The target was a FadR family transcriptional regulator from Acetobacteraceae, with the sequence: MSNTDSSQKSTLPTAPAPASDERSGLLGRLLTFIAYHRLQPGDRLPAERDLAERFGVGRGAVREALVVLETLRIVERRPNSGIYLRAVEKQGSIEAIVLQAELGIPLTGAEVREVVELRRILEMQAMRLAAERRSEDDVQRLDTILAQGAAAVAAGENLADNDAAFHLAMVEATGNHVFLRVVHAFYLMSRGRRRAYFADGNRAPLSHLQHVAMRDAVAAGDPDRAEAAMGGHLRGVESYWLELLERRTRDD

The starting binder was a nanobody (VHH), numbered here sequentially along its chain: EVQLVESGGGLVQAGGSLRLSCAASGFTPSDYYMGWYRQAPGKQRVVVASITSSGLTAYANSVKGRFTISRDNAKNTVYLQMNSLKPEDTAVYYCARLRLDGDKLVTSWGQGTQVTVSS

The two are predicted to dock like this:
């Protein structure tokens, strides 16, 4: 498959997503093909027939996979010419990044830094809005998640899924469902990194207590306290990810 | 000076009940996340019950429905009511206060009280 094995430097490791169905497997193979052959924005992909031969699949399956990539603005079809790679970082949909993460294709170091910054901006503001707008049902939902988190900590289980549920429930408490959809995409992108973060058993009790502090600030209707609690929580997580990017263990 | 003193442990038959008390001094328990932890021989110390400053309680799955954490703010005391005790509940039980110091978790522990459940 790969003609040239250029190493991918500065990307964070993620676990490969299982590619159990044929379309997901073909999508992953197409994205891997683009990466390993170092295609650039504006480059033309091989014709559908050639891709079908290369991957040992029917042309219809290739056509369907290319429609998905076009929908995500990873490629564009130019009539009577072919399929061309887009400048994904400028033109691609946020769902393209989510797909890449689900298929185990790591984000670049620059992308990780940009996601970390945007997440801080969004989630700190979400805390303020949640404190202003929360309902009793919102607080009850947070409490259910906290009870589950306490049980996971007691069992020594990885807290990554509980962490995501808590943060998403906090954004839900803003009452802004478009905001929720945006933040949800970032949590889909980060599942592998969050599982790695919580592999250190000392991090789950700390994060759980920080979530309790956030819940208390929101329930009290105190936006400044809620924002500060989130800021402190995110700083620890951000330091972990940024330090990991700077460590030479992935490049060594 | 922060002090946590546990009491109420002892030997009890399976199916029985005990009530543990944690007398706090040097701080107000209702301002903090408080927990009961246990450590069985050869095992790690694990949380069994917690209560937040707002009164939200949570329980490990192994004790849910059998144990109840509560507090009496007038007495600065946190309780663990343990019902339907099983031999696997045998452990040293610790009261803890948890607080955040910046981005660090700081835990204050009591000295522990032994609970032994005989078959």
């Amino acid at each position: 498959m790969s003609n040239t094995d250029s190493s991918q430097k500065s990307t964070l490791p993620t676990a490969p997503a299982p590619a159990s169905d044929e379309r997901s497997g073909l999508l992953g193979r197409l994205l891997t093909f683009i990466a390993y052959h170092r295609l650039q924005p504006g480059d033309r992909l091989p014709a559908e027939r050639d891709l079908a031969e290369r991957f040992g699949v029917g042309r219809g399956a290739v056509r369907e996979a290319l429609v998905v990539l076009e929908t995500l603005r990873i490629v564009e079809r130019r009539p009577n010419s072919g399929i061309y790679l887009r400048a994904v970082e400028k033109q691609g949909s946020i769902e393209a990044i989510v797909l890449q993460a689900e298929l185990g294709i790591p984000l670049t170091g620059a992308e990780v830094r940009e996601v970390v910054e945007l997440r801080r901006i969004l989630e700190m503001q979400a805390m303020r809005l949640a404190a202003e707008r929360r309902s009793e049902d919102d607080v009850q939902r947070l409490d259910t998640i906290l009870a589950q988190g306490a049980a996971a900590v007691a069992a020594g289980e990885n807290l990554a899924d509980n962490d995501a549920a808590f943060h998403l429930a906090m954004v839900e408490a803003t009452g802004n469902h478009v905001f929720l959809r945006v933040v949800h995409a970032f949590y889909l992108m980060s599942r592998g990194r969050r599982r790695a973060y919580f592999a250190d058993g000392n991090r789950a009790p700390l994060s759980h207590l920080q979530h309790v502090a956030m819940r208390d600030a929101v329930a009290a209707g105190d936006p400044d306290r809620a924002e500060a609690a989130m800021g402190g929580h995110l700083r620890g997580v951000e330091s972990y990810w940024l330090e990991l990017l700077e460590r030479r263990t992935r490049d060594d | 000076e922060v002090q946590l003193v546990e009491s109420g442990g002892g030997l009890v038959q399976a199916g029985g009940s005990l009530r543990l008390s944690c007398a706090a001094s040097g701080f107000t328990p209702s301002d903090y996340y408080m927990g009961w932890y246990r450590q069985a021989p050869g095992k790690q110390r694990v949380v069994v019950a917690s209560i937040t400053s707002s009164g939200l309680t949570a329980y490990a799955n192994s004790v849910k429905g059998r144990f109840t954490i509560s507090r009496d703010n007038a007495k600065n005391t946190v309780y663990l009511q343990m019902n339907s005790l099983k031999p696997e509940d045998t452990a040293v039980y610790y009261c803890a206060r948890l607080r955040l110091d910046g981005d660090k978790l700081v835990t204050s522990w009591g000295q522990g009280t032994q609970v032994t459940v005989s078959s």

All structures and binding effects were computed, and none was measured.

Under p.Tyr33Asp, in CDR1 of the binder, predicted affinity for the target fell sharply. In the parent, Tyr33 formed a hydrogen bond with target His208 and lay against His208, Leu209 and Val212, whereas the mutant could not be placed on the target with confidence. Aspartate was probably too short to replace the ring, and its charge would be costly to bury beside aliphatic side chains. The starting design remained the parent.

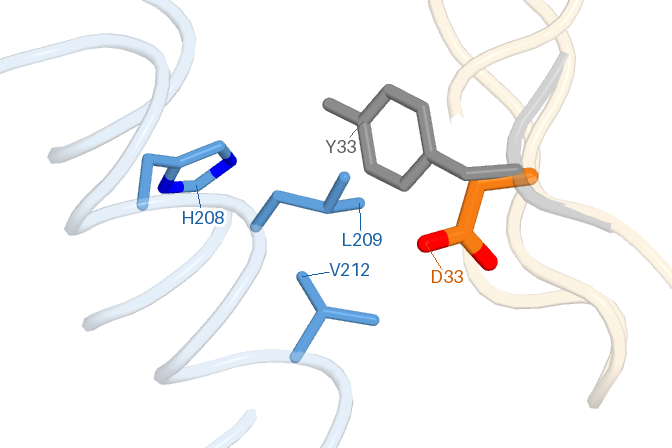
The p.Tyr33Asp mutant laid onto the parent's pose, with the old side chain in gray, the new one in orange and target His208, Leu209 and Val212 in blue. The close-ups each come from a single predicted structure, whose polar contacts are dashed; some don't hold up in repeat predictions, and the text doesn't count them.

Predicted affinity for the CDR2 mutant p.Thr52Ile went down. Thr52 had rested against target Val212, and no reliable binding mode emerged with isoleucine. The mutation preserved the branched shape but exchanged a hydroxyl for a larger, nonpolar group, suggesting that space or polarity mattered here even beside a hydrophobic partner. Threonine was retained.

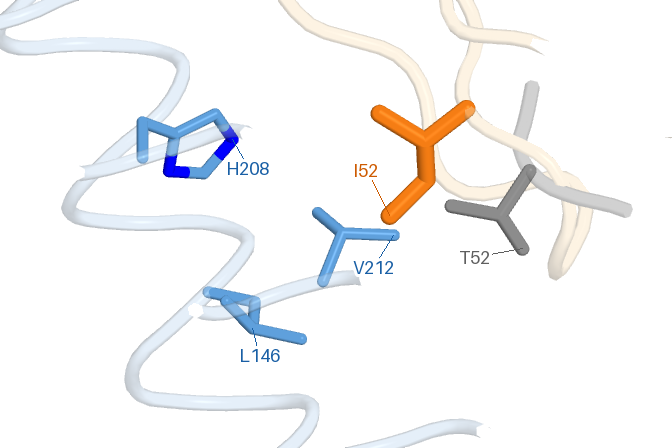
The p.Thr52Ile mutation with target Leu146, His208 and Val212.

The next mutant carried p.Leu105Trp in CDR3. Relative to the parent, its modelled affinity was greatly lowered. Leu105 had covered a nonpolar patch formed by target Pro205, Leu206 and Leu209, but with tryptophan the binder's position became uncertain. The large, rigid indole may have been unable to fit this helical surface despite its hydrophobicity, and the mutation was dropped.

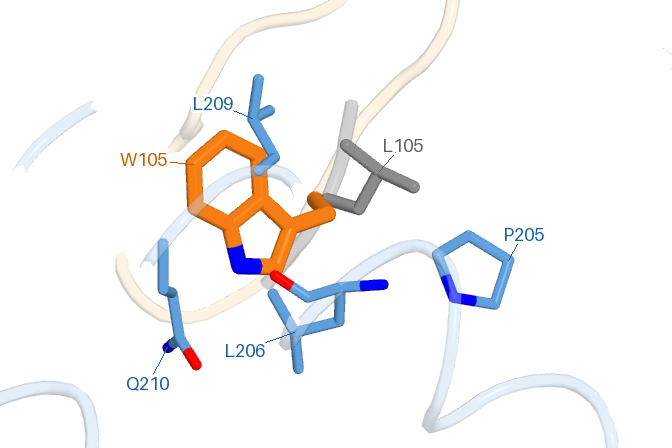
The p.Leu105Trp mutant laid onto the parent's pose, with target Pro205, Leu206, Leu209 and Gln210.

With p.Arg99His, also in CDR3, computed affinity dropped steeply. Arg99 had only grazed target Leu209, so direct contact did not explain the size of the loss or the mutant's lack of a well-defined complex. Arginine may instead have supported the shape or charge balance of the loop, and it was kept.

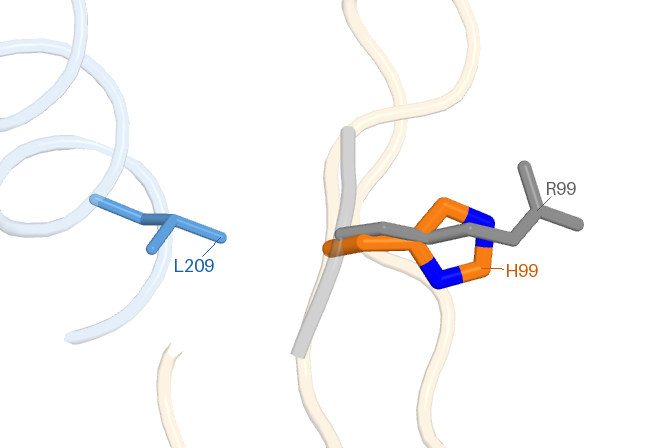
The p.Arg99His mutation with target Leu209.

Predicted affinity for the p.Leu105Val mutant declined. The parent's packing against target Pro205, Leu206 and Leu209 gave way to an uncertain placement of the binder. Valine is aliphatic like leucine, but it is shorter and branches closer to the backbone, so it probably could not reach across the same patch. The parent was unchanged.

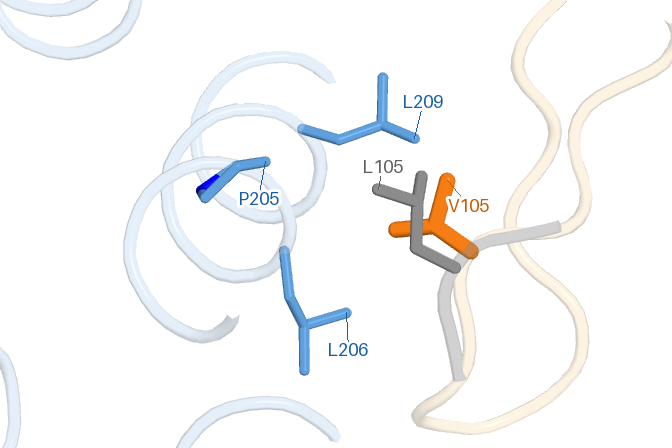
The p.Leu105Val mutation with target Pro205, Leu206 and Leu209.

Another CDR3 mutant carried p.Leu98Glu, and its expected affinity was far below that of the parent. Leu98 had made only light contact with target Leu209, yet no dependable complex was obtained with glutamate. Losing so slight a contact seemed an insufficient explanation. More plausibly, a carboxylate was poorly tolerated near the nonpolar target surface or disturbed the base of the loop. Leu98 stayed.

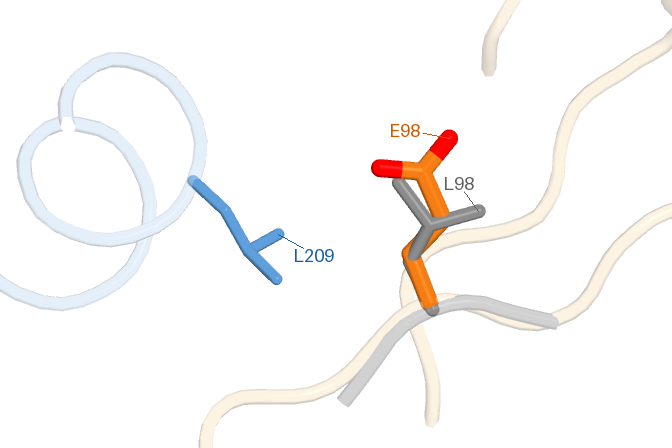
The p.Leu98Glu mutant laid onto the parent's pose, with target Leu209.

Under p.Leu105Gln, predicted affinity fell markedly. Where leucine had sat against target Pro205, Leu206 and Leu209, no contacts could be reliably assigned to glutamine. The two side chains are broadly similar in size, which pointed to polarity as the cause: an amide would give up water here with little hydrogen bonding in return. Leucine was again retained.

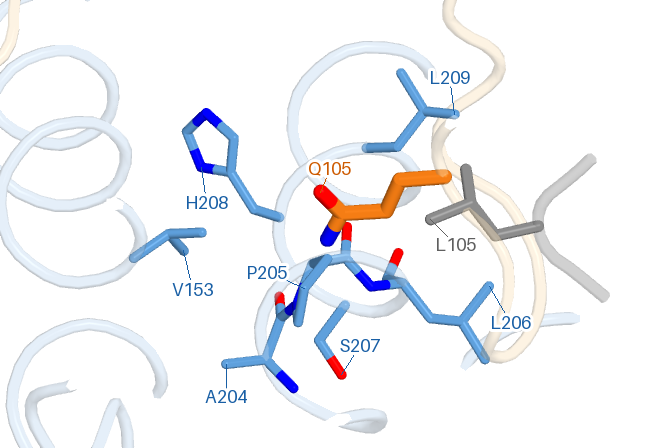
The p.Leu105Gln mutant laid onto the parent's pose, with target Val153 and Ala204 through Leu209.

Predicted affinity for the CDR1 mutant p.Pro29Val went up. Neither proline nor valine made a persistent contact with the target, so the contacts offered no explanation. Removing the backbone constraint of proline may have let CDR1 settle more favorably, perhaps affecting how the binder presented Tyr33. This mutant became the parent.

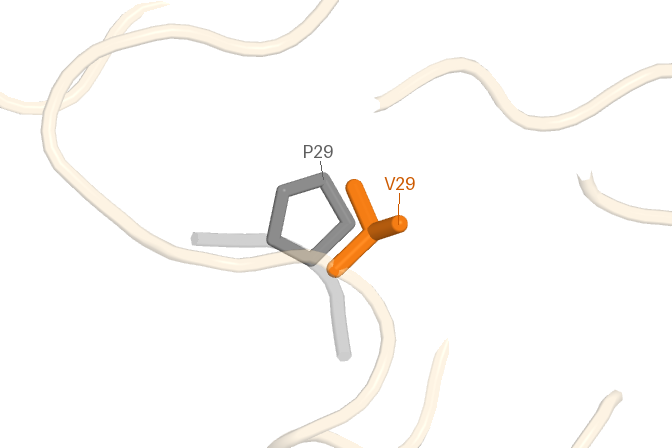
The p.Pro29Val mutation, with no target residue close enough to be drawn.

The CDR3 mutation p.Asp103Gly was made in this new parent, and it strongly lowered computed affinity. Asp103 had brushed target Leu206, Gln210, Gly232 and Gly236, while the glycine mutant had no convincing bound arrangement. Because the original contacts were marginal, a likelier cause was added backbone flexibility in the loop carrying binder Leu100 and Leu105. The mutation was not kept.

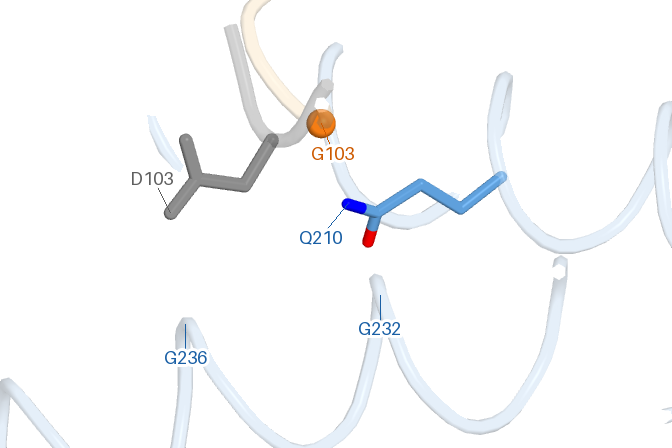
The p.Asp103Gly mutation with target Gln210, Gly232 and Gly236.

Under p.Asp103Asn, predicted affinity for the target rose. Asparagine preserved the light contacts with target Leu206, Gln210, Gly232 and Gly236, and also came just within reach of His233 and Arg235. A neutral side chain of nearly the same shape may have maintained the loop while approaching the target more easily, although no firm new interaction accounted for the gain. Asn103 was carried forward with Val29.

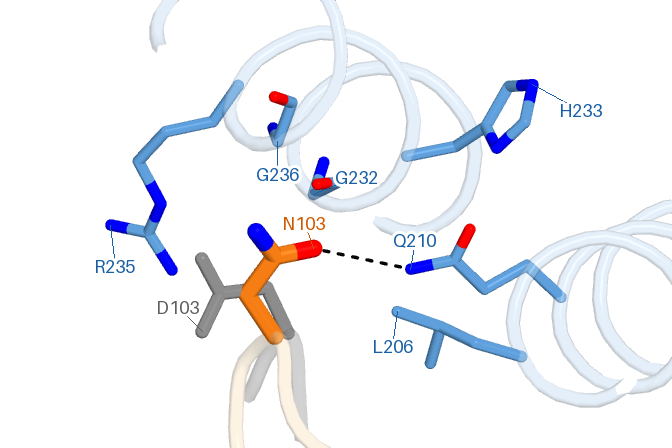
The p.Asp103Asn mutation with target Leu206, Gln210, Gly232, His233, Arg235 and Gly236.

Modelled affinity for the CDR2 mutant p.Leu56Tyr decreased by a wide margin. Leu56 had been seated against target Asp143 and Leu146, and the tyrosine mutant could not be positioned reliably. The longer, flat ring may have crowded the target helix where a compact aliphatic side chain had fitted. The parent kept Leu56.

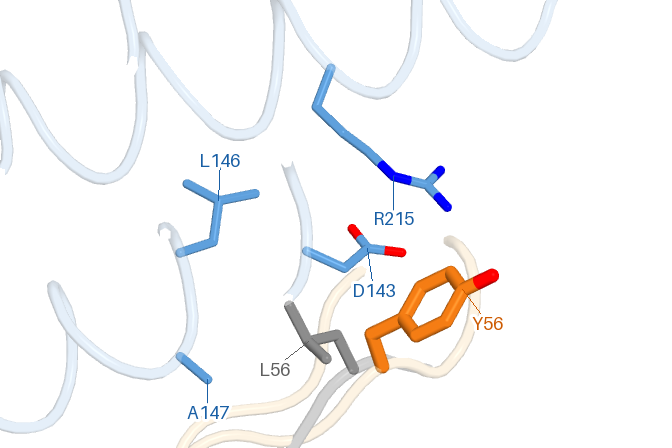
The p.Leu56Tyr mutation with target Asp143, Leu146, Ala147 and Arg215.

The following mutant carried p.Leu105Met. Relative to the parent, its predicted affinity was neither appreciably raised nor lowered. Methionine still lay against target Pro205 and Leu209, although the packing with Leu206 was lost. Together with the tryptophan, valine and glutamine mutants, this suggested that the patch needed a nonpolar side chain with sufficient reach and moderate bulk. With no clear advantage, methionine was not adopted.

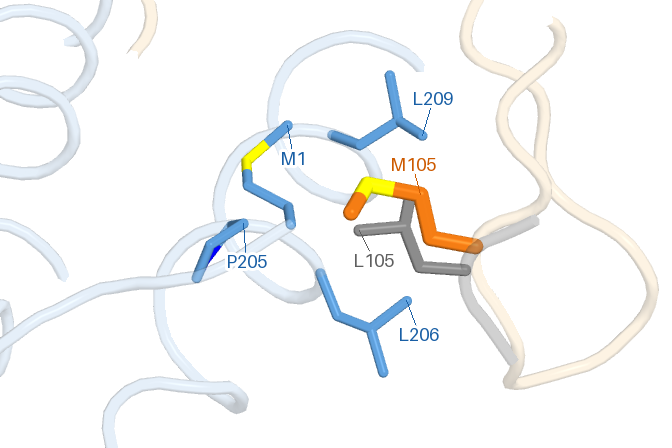
The p.Leu105Met mutation with target Met1, Pro205, Leu206 and Leu209.

Under p.Thr52Ser, computed affinity fell substantially. Threonine had packed against target Val212, whereas serine only skimmed it. Since serine keeps the hydroxyl but lacks the methyl group, this parent appeared to depend on that small nonpolar contact. The earlier loss with isoleucine was consistent with a narrow tolerance for size, and Thr52 was retained.

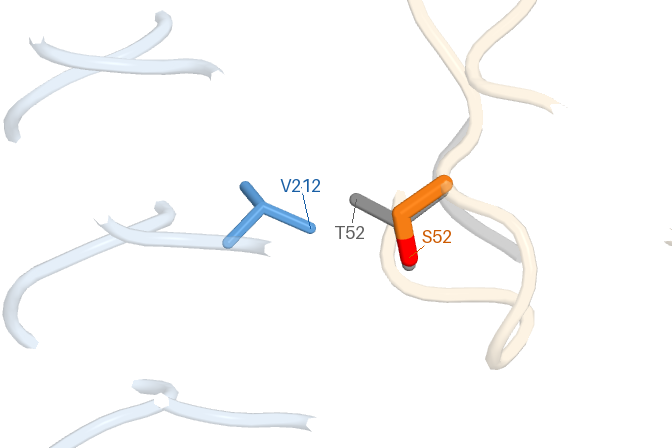
The p.Thr52Ser mutation in the Val29/Asn103 parent, with target Val212.

Predicted affinity for the CDR2 mutant p.Ala58Phe increased. In the parent, Ala58 scarcely reached target Ala147 and Ala150. Phenylalanine packed against both, as well as Leu146 and His208, apparently filling unused space between two helical segments of the target.

Neighboring contacts shifted too. The hydrogen bond to target Asp216 passed from binder Ser53 to Ser54, binder Leu56 exchanged its packing against target Leu146 for Arg215, and binder Tyr33 no longer rested on target Val212. The gain probably reflected burial of the new ring, though these adjustments may also have contributed. The mutant, carrying Val29, Phe58 and Asn103, became the parent.

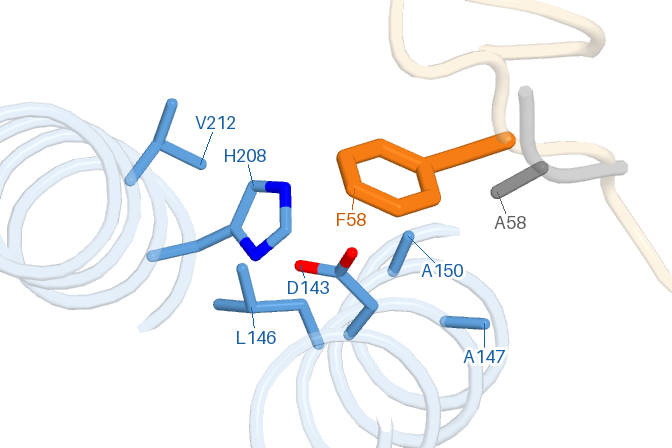
The p.Ala58Phe mutation with target Asp143, Leu146, Ala147, Ala150, His208 and Val212.

The reversion p.Asn103Asp came next, and it left expected affinity about level with that of the parent. Asn103 had made glancing contact with target Leu206 and Gly236, and aspartate did the same while also approaching Gln210. The earlier advantage of asparagine was thus not evident once Phe58 was present, perhaps because a better-anchored binder depended less on this peripheral position. Asn103 remained in the parent.

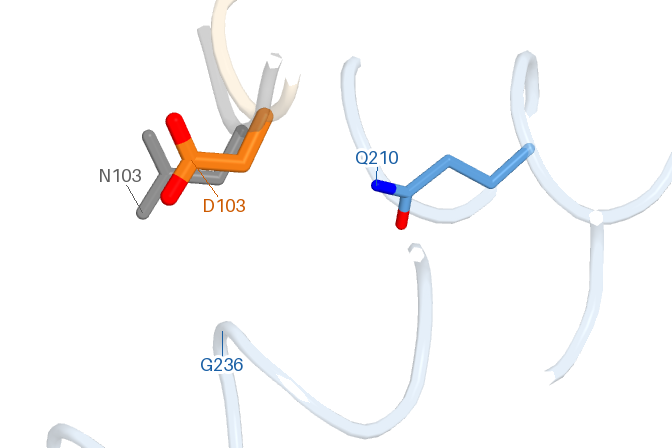
The p.Asn103Asp mutation with target Gln210 and Gly236.

Under p.Thr52Ser, now made in the Phe58 parent, predicted affinity held steady. As before, packing against target Val212 dwindled to a slight touch, but this time binder Phe58 gained contact with that valine. The ring may have compensated for the missing methyl group, which would explain why the same mutation had been so costly alongside Ala58. Serine offered no clear gain and was not carried forward.

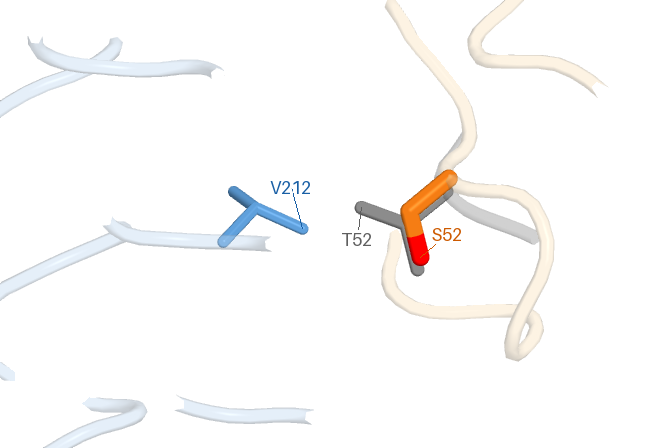
The p.Thr52Ser mutation in the Phe58 parent, with target Val212.

Predicted affinity for the CDR2 mutant p.Ser54Asp stayed about the same. Ser54 had formed a hydrogen bond with target Asp216. Aspartate replaced this with a salt bridge to target Arg215, but also brought its negative charge close to Asp216. The new attraction was probably offset by that repulsion and the lost hydrogen bond, and Ser54 was kept.

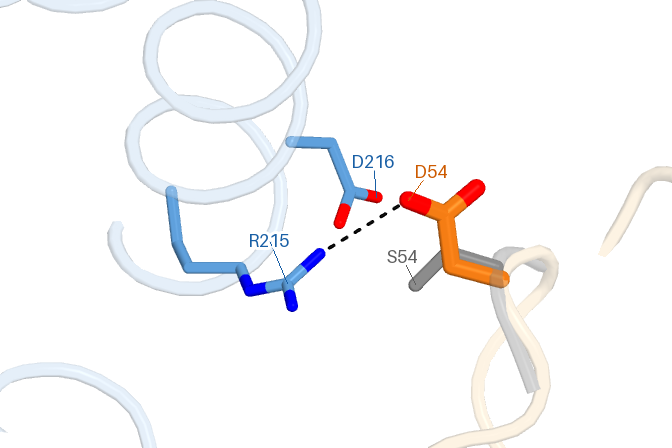
The p.Ser54Asp mutation with target Arg215 and Asp216.

The best design overall combined p.Pro29Val, p.Ala58Phe and p.Asp103Asn. Its interface was modelled with confidence, and its predicted affinity was far above that of the starting binder. Its sequence was: EVQLVESGGGLVQAGGSLRLSCAASGFTVSDYYMGWYRQAPGKQRVVVASITSSGLTFYANSVKGRFTISRDNAKNTVYLQMNSLKPEDTAVYYCARLRLDGNKLVTSWGQGTQVTVSS

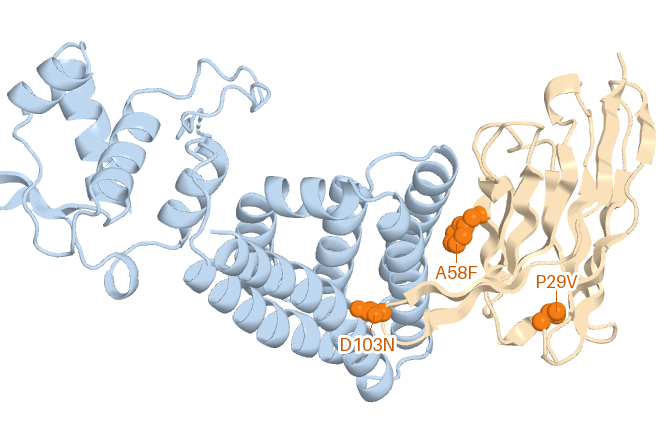
The whole final complex, with the target in pale blue, the binder in pale orange and the side chains that differ from the start as orange spheres.

Taken together, the predictions favored a binder that covered the target's helices with closely fitted, largely nonpolar side chains. Target Leu209 was central, contacted by binder Tyr33, Leu98, Leu100 and Leu105. Tyrosine suited position 33, where it also formed a hydrogen bond with target His208, and position 105 accepted leucine or methionine. In CDR2, the preferred residues were phenylalanine at 58, spanning target Leu146, Ala147, Ala150 and His208, leucine at 56, and threonine at 52, where serine was tolerated only alongside Phe58. Binder Ser54 supplied a hydrogen bond to target Asp216, and a negative charge there brought no net benefit. Binder Val47, against target Ala154, and Leu100 were part of the interface but were not varied.

Away from the main contacts, the predictions favored binder Val29, Arg99 and Asn103, with aspartate about as good at 103 once Phe58 was present. They disfavored acidic replacements at 33 and 98, greater bulk as in Ile52, Tyr56 or Trp105, a shorter or polar side chain at 105, and histidine at 99 or glycine at 103, even though those last two positions hardly met the target.